Minibinder design against an Rx N-terminal domain-containing protein

The target is an Rx N-terminal domain-containing protein from Mesangiospermae.

Target sequence: MDEVTQAVENLKKEWSQAVEQLEVCIAAIESCGKMGKGTEEAMSLPRLNGSAQDALQLLNALQCRLDLLAEQLPTFEEVQSGQATLGSWKEQYQRLRVNLRSANLQAKANIGKAAQEEV

Starting binder: MLEGFSMEELRIALRSVEAAQALMARADEYSLDDLEDRIAAIAQGAKDRAPTPSMTEFRDILVSPGLGNTPDEVRRELAALKRAVRRQMRRVAA

In silico complex, binder last:
Amino acid sequence: MDEVTQAVENLKKEWSQAVEQLEVCIAAIESCGKMGKGTEEAMSLPRLNGSAQDALQLLNALQCRLDLLAEQLPTFEEVQSGQATLGSWKEQYQRLRVNLRSANLQAKANIGKAAQEEV
Amino acid sequence: MLEGFSMEELRIALRSVEAAQALMARADEYSLDDLEDRIAAIAQGAKDRAPTPSMTEFRDILVSPGLGNTPDEVRRELAALKRAVRRQMRRVAA
């Protein structure tokens, strides 16, 4: 297998892994405050957001690397496919950012509701 | 929160909050994504300057206000964080 082709395949694996890890963070953030574990959730929310931000930074770096590698692929068809993948990654990245914002809004709503009910 | 931070760590935190506030004073010049990225960079810079568990906690706190918030909410959260940092600086100095 061509060296550039192998590097692109490795990037795709890293992308999938980072997306999965970010989605786990988003789900965990969205659930903050639902179960009445205020102490653990108060400590967890900043840490989850820090981890989510780390994942977003990695996804952005992978996009930059694919952008550079795709144009070095051996055939015109492979270059076009790599560029289509990059476009798909940019769209997915934007959706994940929206989902992360929504998860944080949900977390704040959950925590505020739980605090109100305890009064 | 901020319990156990040294005066040096608190000084770095204060400068970081002030930098984020200066960014938010010009928030209409940036997209929401750009604001989030710039606040995250400020937070990471604080941790990089003093890579301690306390500054990791601070970085995580500062990143939280930039996600899912309106510019007005971010400004309010930064003001509250600044007051907390200044309050702790007075306690450490006493």
């Amino acid at each position: 297998m061509d060296e550039v082709t192998q590097a692109v395949e490795n990037l795709k694996k890293e992308w999938s892994q980072a997306v999965e890890q970010l989605e786990v963070c988003i789900a965990a953030i969205e659930s903050c405050g639902k179960m009445g574990k205020g102490t653990e959730e108060a400590m967890s929310l900043p840490r989850l957001n820090g981890s989510a931000q780390d994942a977003l930074q990695l996804l952005n770096a992978l996009q930059c690397r694919l952008d550079l590698l795709a144009e070095q692929l051996p055939t015109f068809e492979e270059v076009q496919s790599g560029q289509a993948t990059l476009g798909s990654w940019k769209e997915q990245y934007q959706r994940l950012r929206v989902n992360l914002r929504s998860a944080n809004l949900q977390a704040k709503a959950n925590i505020g509701k739980a605090a109100q009910e305890e009064v | 929160m901020l319990e156990g931070f040294s005066m040096e760590e608190l000084r770095i935190a204060l400068r970081s909050v002030e930098a984020a506030q200066a960014l938010m004073a010009r928030a209409d010049e940036y997209s929401l994504d750009d604001l989030e990225d710039r606040i995250a960079a400020i937070a990471q810079g604080a941790k990089d300057r003093a890579p301690t568990p306390s500054m990791t906690e601070f970085r995580d706190i500062l990143v939280s206000p930039g996600l899912g918030n309106t510019p007005d909410e971010v400004r309010r959260e930064l003001a509250a964080l600044k007051r907390a940092v200044r309050r702790q600086m007075r306690r450490v100095a006493a």

All structures and effects described here are computational predictions, not measurements.

Round 1. The binder takes Glu36→Phe, Arg59→Tyr and Ile61→Tyr. Its predicted affinity falls sharply from that of the starting design. Originally, Glu36 forms salt bridges with the target's Arg97 and Arg101, Arg59 pairs with target Asp54, and Ile61 rests on target Pro46. Uncharged aromatics cannot keep those ion pairs, which may explain the loss, but the variant has no reliable pose to inspect.

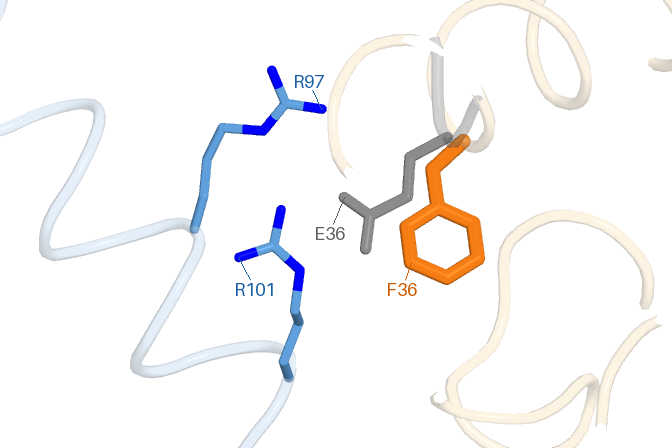
Glu36→Phe near target Arg97 and Arg101, overlaid on the earlier pose, with the old side chain gray, the new one orange and target residues blue. In every panel, a dashed line is a polar contact in that particular model; the text goes by what most predictions agree on, which may be fewer bonds.

Round 2. Asp37→Asn and Ala40→Gln go into the starting design. The expected effect on affinity is strongly detrimental. The first change removes the charge that pairs with target Arg97, and the second lengthens a small side chain lying against target Gln53. Lost attraction or crowding could be responsible, though the variant's placement is too uncertain to tell.

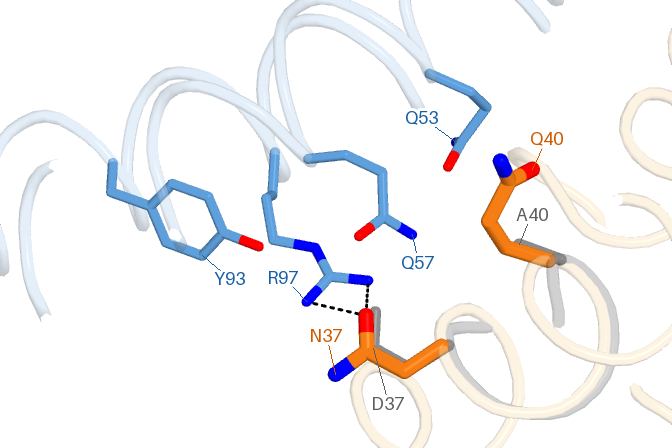
Ala40→Gln and Asp37→Asn with target Gln53, Gln57, Tyr93 and Arg97.

Round 3. What Glu36→Lys and Asn69→Asp do, in the prediction, is greatly reduce binding. Again no dependable pose emerges. Binder Asn69 originally hydrogen-bonds to target Lys108, which an aspartate could plausibly do too. Lys36 is the likelier problem, since it puts a positive charge where an acid faced the target's arginines. The starting design stays.

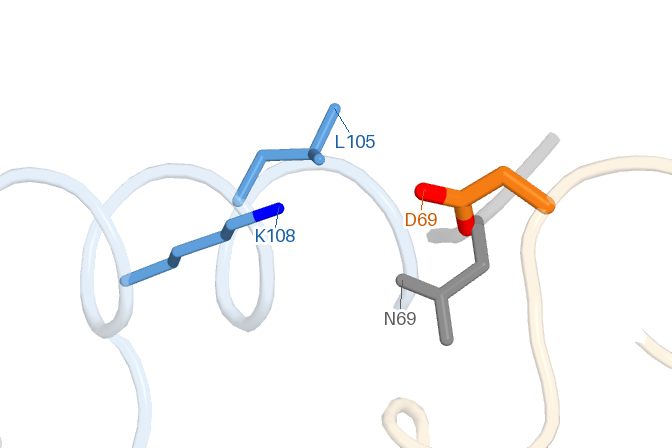
Asn69→Asp with target Leu105 and Lys108.

Round 4. Compared with the starting design, the binder carrying Ser16→Thr, Leu32→Glu and Leu67→Trp shows a predicted gain in affinity. Leu67, in a binder loop, lay against target Asn49 and Leu100. Trp67 spreads across target Leu56, Arg97, Leu100, Arg101 and Asn104 and hydrogen-bonds to Gln53. Its broad ring suits a surface of leucines and long arginine stems. Binder Glu32 keeps the leucine's contact with target Arg101 and adds a salt bridge, while position 16 makes no lasting contact. The credit cannot be divided, and all three changes carry forward in the best design so far.

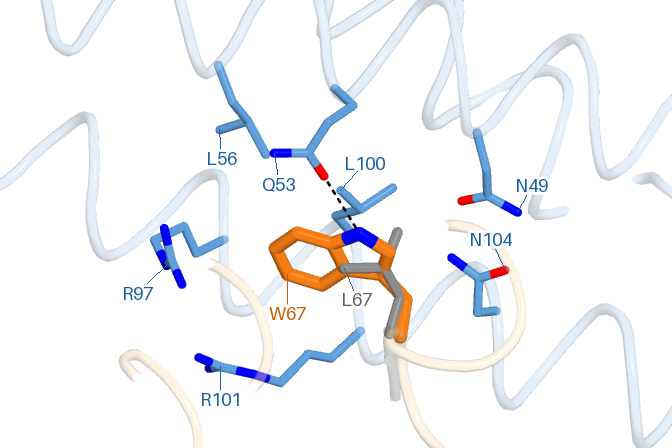
Leu67→Trp with target Asn49, Gln53, Leu56, Arg97, Leu100, Arg101 and Asn104.

Round 5. The changes are Asp33→Ile, Trp67→His and Gly68→Lys, and the computed binding call is much weaker than the best design so far. Ile33 lies along target Arg97, Val98 and Arg101 but gives up the aspartate's salt bridges. His67 and Lys68 only graze target Lys108. Losing the tryptophan's broad footprint probably outweighs a new ion pair between binder Lys47 and target Asp54.

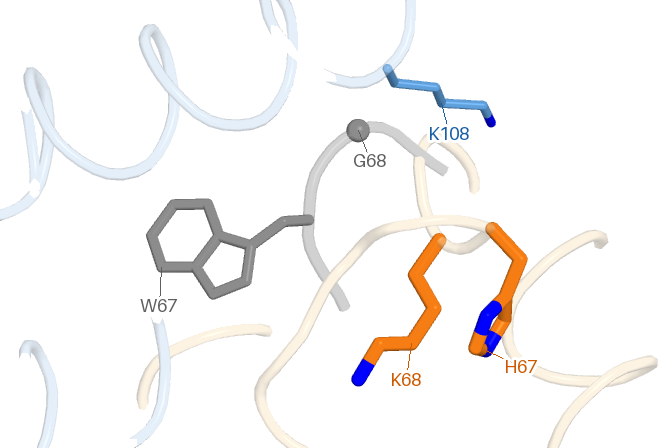
Trp67→His and Gly68→Lys near target Lys108, with the old binder overlaid on the new pose.

Round 6. The model says Val63→Leu, Ser64→Gln and Trp67→Gln greatly weaken the interface. Leu63 still meets target Gln53, and Gln64 keeps the serine's hydrogen bond to target Asn49 while reaching Leu45. Gln67, however, holds only target Asn104. The abandoned leucine and arginine surface seems the main cost.

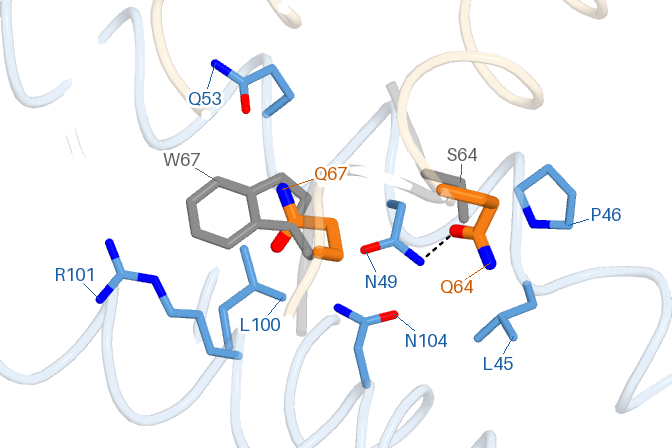
Trp67→Gln and Ser64→Gln with target Leu45, Pro46, Asn49, Gln53, Leu100, Arg101 and Asn104.

Round 7. The variant with Glu36→Tyr, Asp60→Ile and Trp67→Asp has sharply decreased predicted affinity. It gives up an acid facing the target's arginines, alters the residue lying on target Pro46 and Arg47, and swaps the large ring for a small charged group ill suited to leucines. With no trustworthy pose, these possible costs cannot be separated.

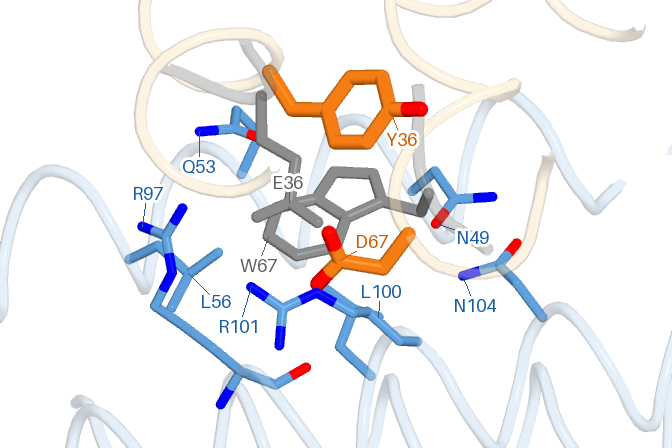
Trp67→Asp and Glu36→Tyr overlaid on the earlier pose, with target residues including Leu56, Arg97, Leu100 and Arg101.

Round 8. For Asp33→Gln with Pro65→Ile, the expected effect on affinity is beneficial. Gln33 still leans on target Arg97 but loses the aspartate's backbone hydrogen bond and salt bridges. Position 65 has no sustained target contact before or after. Binder Arg59 now hydrogen-bonds to the backbone of target Gly50. These contacts do not clearly explain the gain, though replacing a proline might let the binder's third helix settle differently. Both changes join the best design so far.

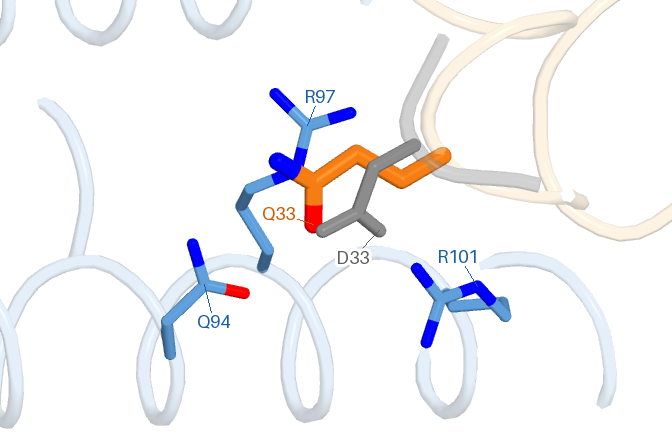
Asp33→Gln with target Gln94, Arg97 and Arg101.

Round 9. What Arg59→Asn, Val63→Leu and Gly68→Glu are predicted to do is reduce binding. Binder Arg59 engaged target Gly50, Gln53 and Asp54, whereas the short, neutral Asn59 holds none of them. Leu63 keeps target Gln53 but loses Asn49, and binder Glu32 lets go of target Arg101. Glu68 gains contact with target Leu45 and Asn104, apparently too little to compensate.

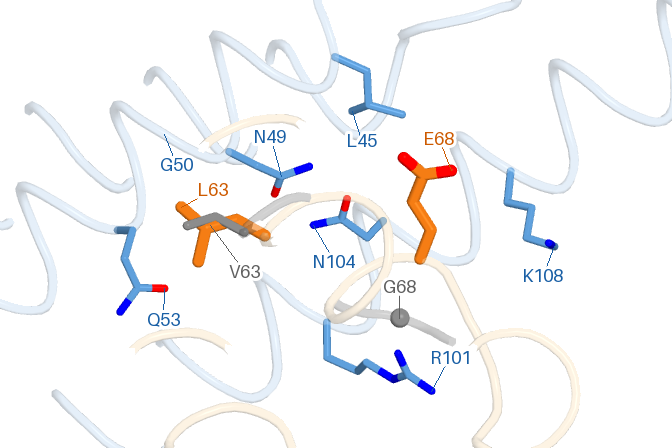
Gly68→Glu and Val63→Leu with target residues including Leu45, Asn49, Gln53 and Asn104.

Round 10. Compared with the best design so far, the binder carrying Gln33→Asn, Glu57→Asp and Trp67→Gln shows a modelled loss of affinity. Asn33 adds hydrogen bonds to target Arg97 and Arg101, and binder position 57 remains out of steady contact. Gln67 reaches target Asn49, Leu100 and Asn104 but loses Gln53, Leu56 and the arginines. Extra polar contacts seem a poor substitute for the ring.

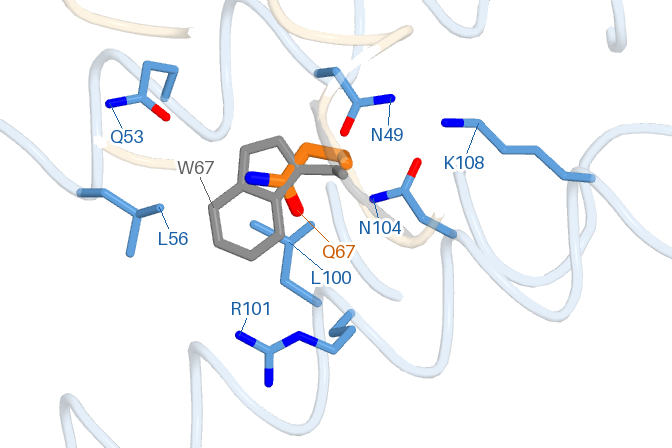
Trp67→Gln with target Asn49, Gln53, Leu56, Leu100, Arg101, Asn104 and Lys108.

Round 11. The changes are Gln33→Asn, Ser64→Asn and Trp67→Leu, and the predicted binding call is weaker. Asn33 now only brushes the target's arginines, while Asn64 preserves the hydrogen bond to target Asn49. Leu67 meets target Asn49 and Asn104 but misses Leu56 and Leu100, suggesting that this site needs breadth as well as hydrophobicity. Binder Glu36 also loses its ion pair with target Arg97.

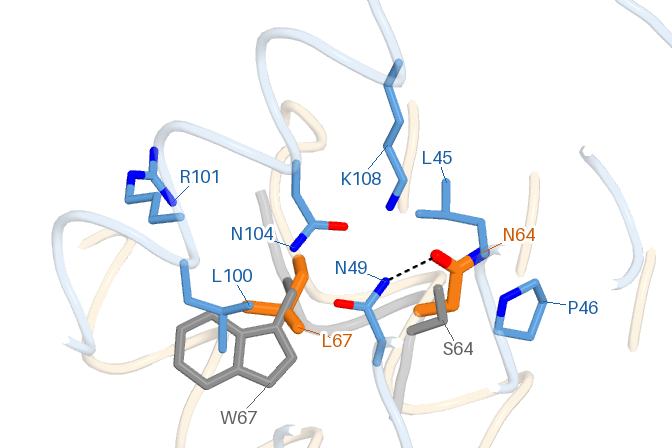
Trp67→Leu and Ser64→Asn with target residues including Leu45, Asn49, Leu100 and Asn104.

Round 12. The model says Tyr30→Phe and Glu36→Gln leave the interface about as strong as before. Neither residue at binder position 30 steadily touches the target. Gln36 trades the glutamate's salt bridges for a hydrogen bond to target Arg97, and the backbones of binder Trp67 and Asn69 gain hydrogen bonds to target Arg101. A negative charge at 36 thus appears dispensable here when a similarly shaped polar group remains. Neither change is kept.

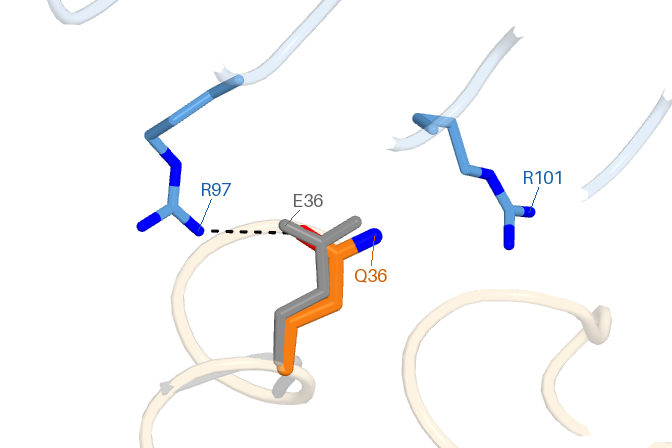
Glu36→Gln with target Arg97 and Arg101.

Round 13. With Asp60→Met, Ile61→Ser and Trp67→Asp, predicted affinity drops steeply. In the best design so far, Asp60 and Ile61 cover target Pro46, with Asp60 also reaching Arg47 and Gly50. Disturbing that patch while removing the tryptophan may leave too little to anchor the binder. The variant cannot be placed with confidence.

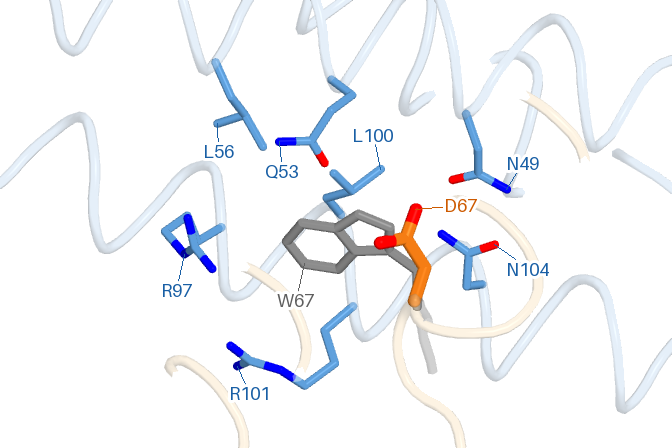
Trp67→Asp overlaid on the earlier pose, with target residues including Gln53, Leu56, Leu100 and Asn104.

Round 14. For Glu32→Ser with Val63→Ala, the expected effect on affinity is detrimental. Ser32 loses the salt bridge to target Arg101, and Ala63 no longer fills the space against target Asn49 and Gln53. Binder Arg59 also loses its hydrogen bond to target Gly50. Both new side chains look too short, and either could account for the decline.

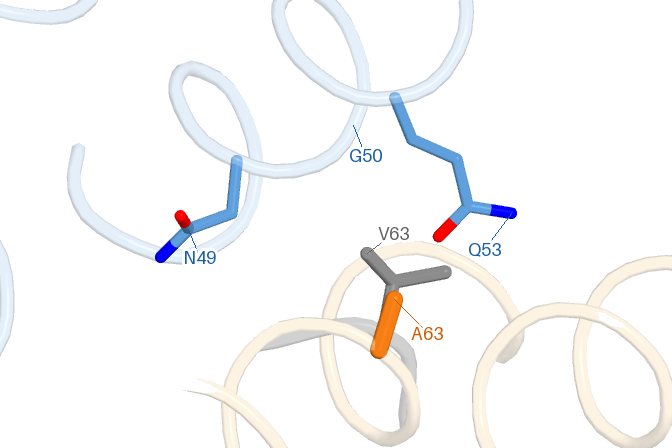
Val63→Ala with target Asn49, Gly50 and Gln53.

Round 15. What Glu36→Lys and Arg59→Tyr do, by prediction, is reduce binding. Lys36 replaces salt bridges with a positive charge close to target Arg101. Since glutamine is tolerated in round 12, repulsion is a likelier cost than the missing acid alone. Tyr59 lies on target Gly50 and hydrogen-bonds to Asp54 but lacks the arginine's charge pairing.

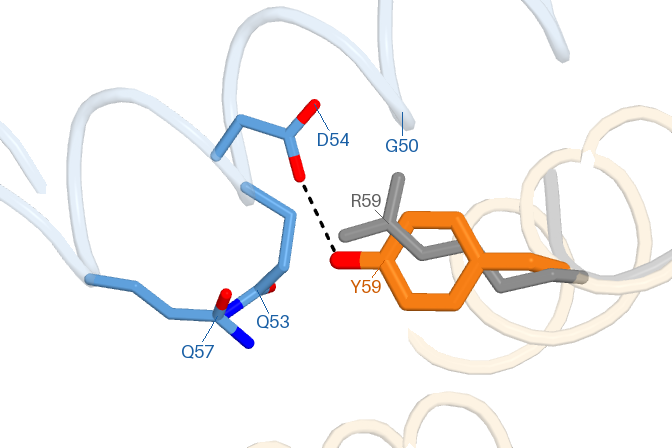
Arg59→Tyr with target Gly50, Gln53, Asp54 and Gln57.

Round 16. Compared with the best design so far, the binder carrying Gln33→Glu, Gly68→Ala and Asn69→Asp shows essentially no change in predicted affinity. Glu33 adds a salt bridge to target Arg97 and a hydrogen bond to Gln94. Ala68 only skims target Lys108, and Asp69 shifts from Lys108 to Leu105, while binder Glu77 pairs with Lys108. The added ion pairs bring no net benefit, perhaps because water competes for them, and the changes are not kept. Tolerance of Asp69 here further points to Lys36 in round 3.

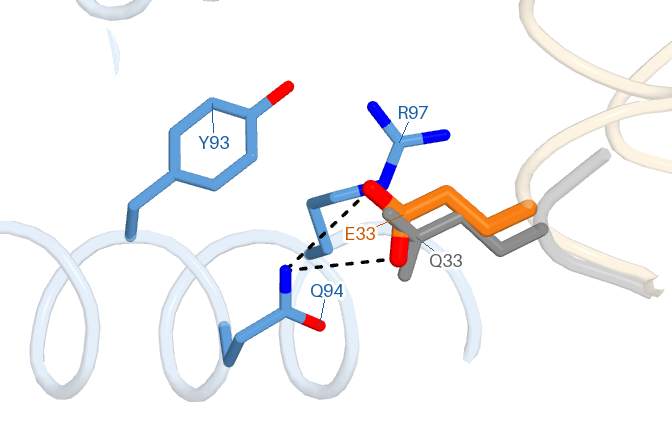
Gln33→Glu with target Tyr93, Gln94 and Arg97.

The best design overall is that of round 8, carrying Ser16→Thr, Leu32→Glu, Asp33→Gln, Pro65→Ile and Leu67→Trp. It is predicted to bind far better than the starting design, with a confidently modelled interface.

Final binder: MLEGFSMEELRIALRTVEAAQALMARADEYSEQDLEDRIAAIAQGAKDRAPTPSMTEFRDILVSIGWGNTPDEVRRELAALKRAVRRQMRRVAA

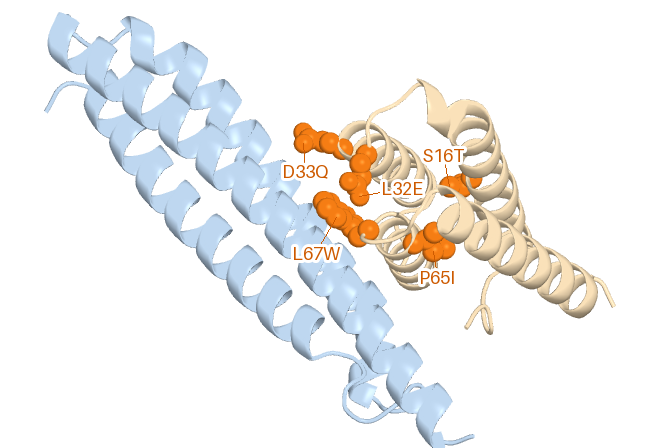
The final complex, with the target pale blue, the binder pale orange and side chains that differ from the start as orange spheres.

The predictions favor, above all, tryptophan at binder position 67, spanning target Leu56, Leu100 and the neighboring arginines and hydrogen-bonding to Gln53. Every variant replacing it with histidine, glutamine, leucine or aspartate fares worse, although each carries other changes too.

Facing target Arg97 and Arg101, they favor acidic or neutral polar side chains: glutamate at binder 32, aspartate at 37, and glutamine or glutamate at 33 and 36. More negative charge is not automatically better, and lysine or aromatics at 36 appear only in variants predicted to bind more weakly.

Along the target helix from Pro46 to Asp54, they favor binder Arg59 for its reach and its pairing with Asp54, and valine at 63 over alanine or leucine. Binder Ala40, Asp60, Ile61 and Ser64 complete that face and are best retained, though none is tested alone.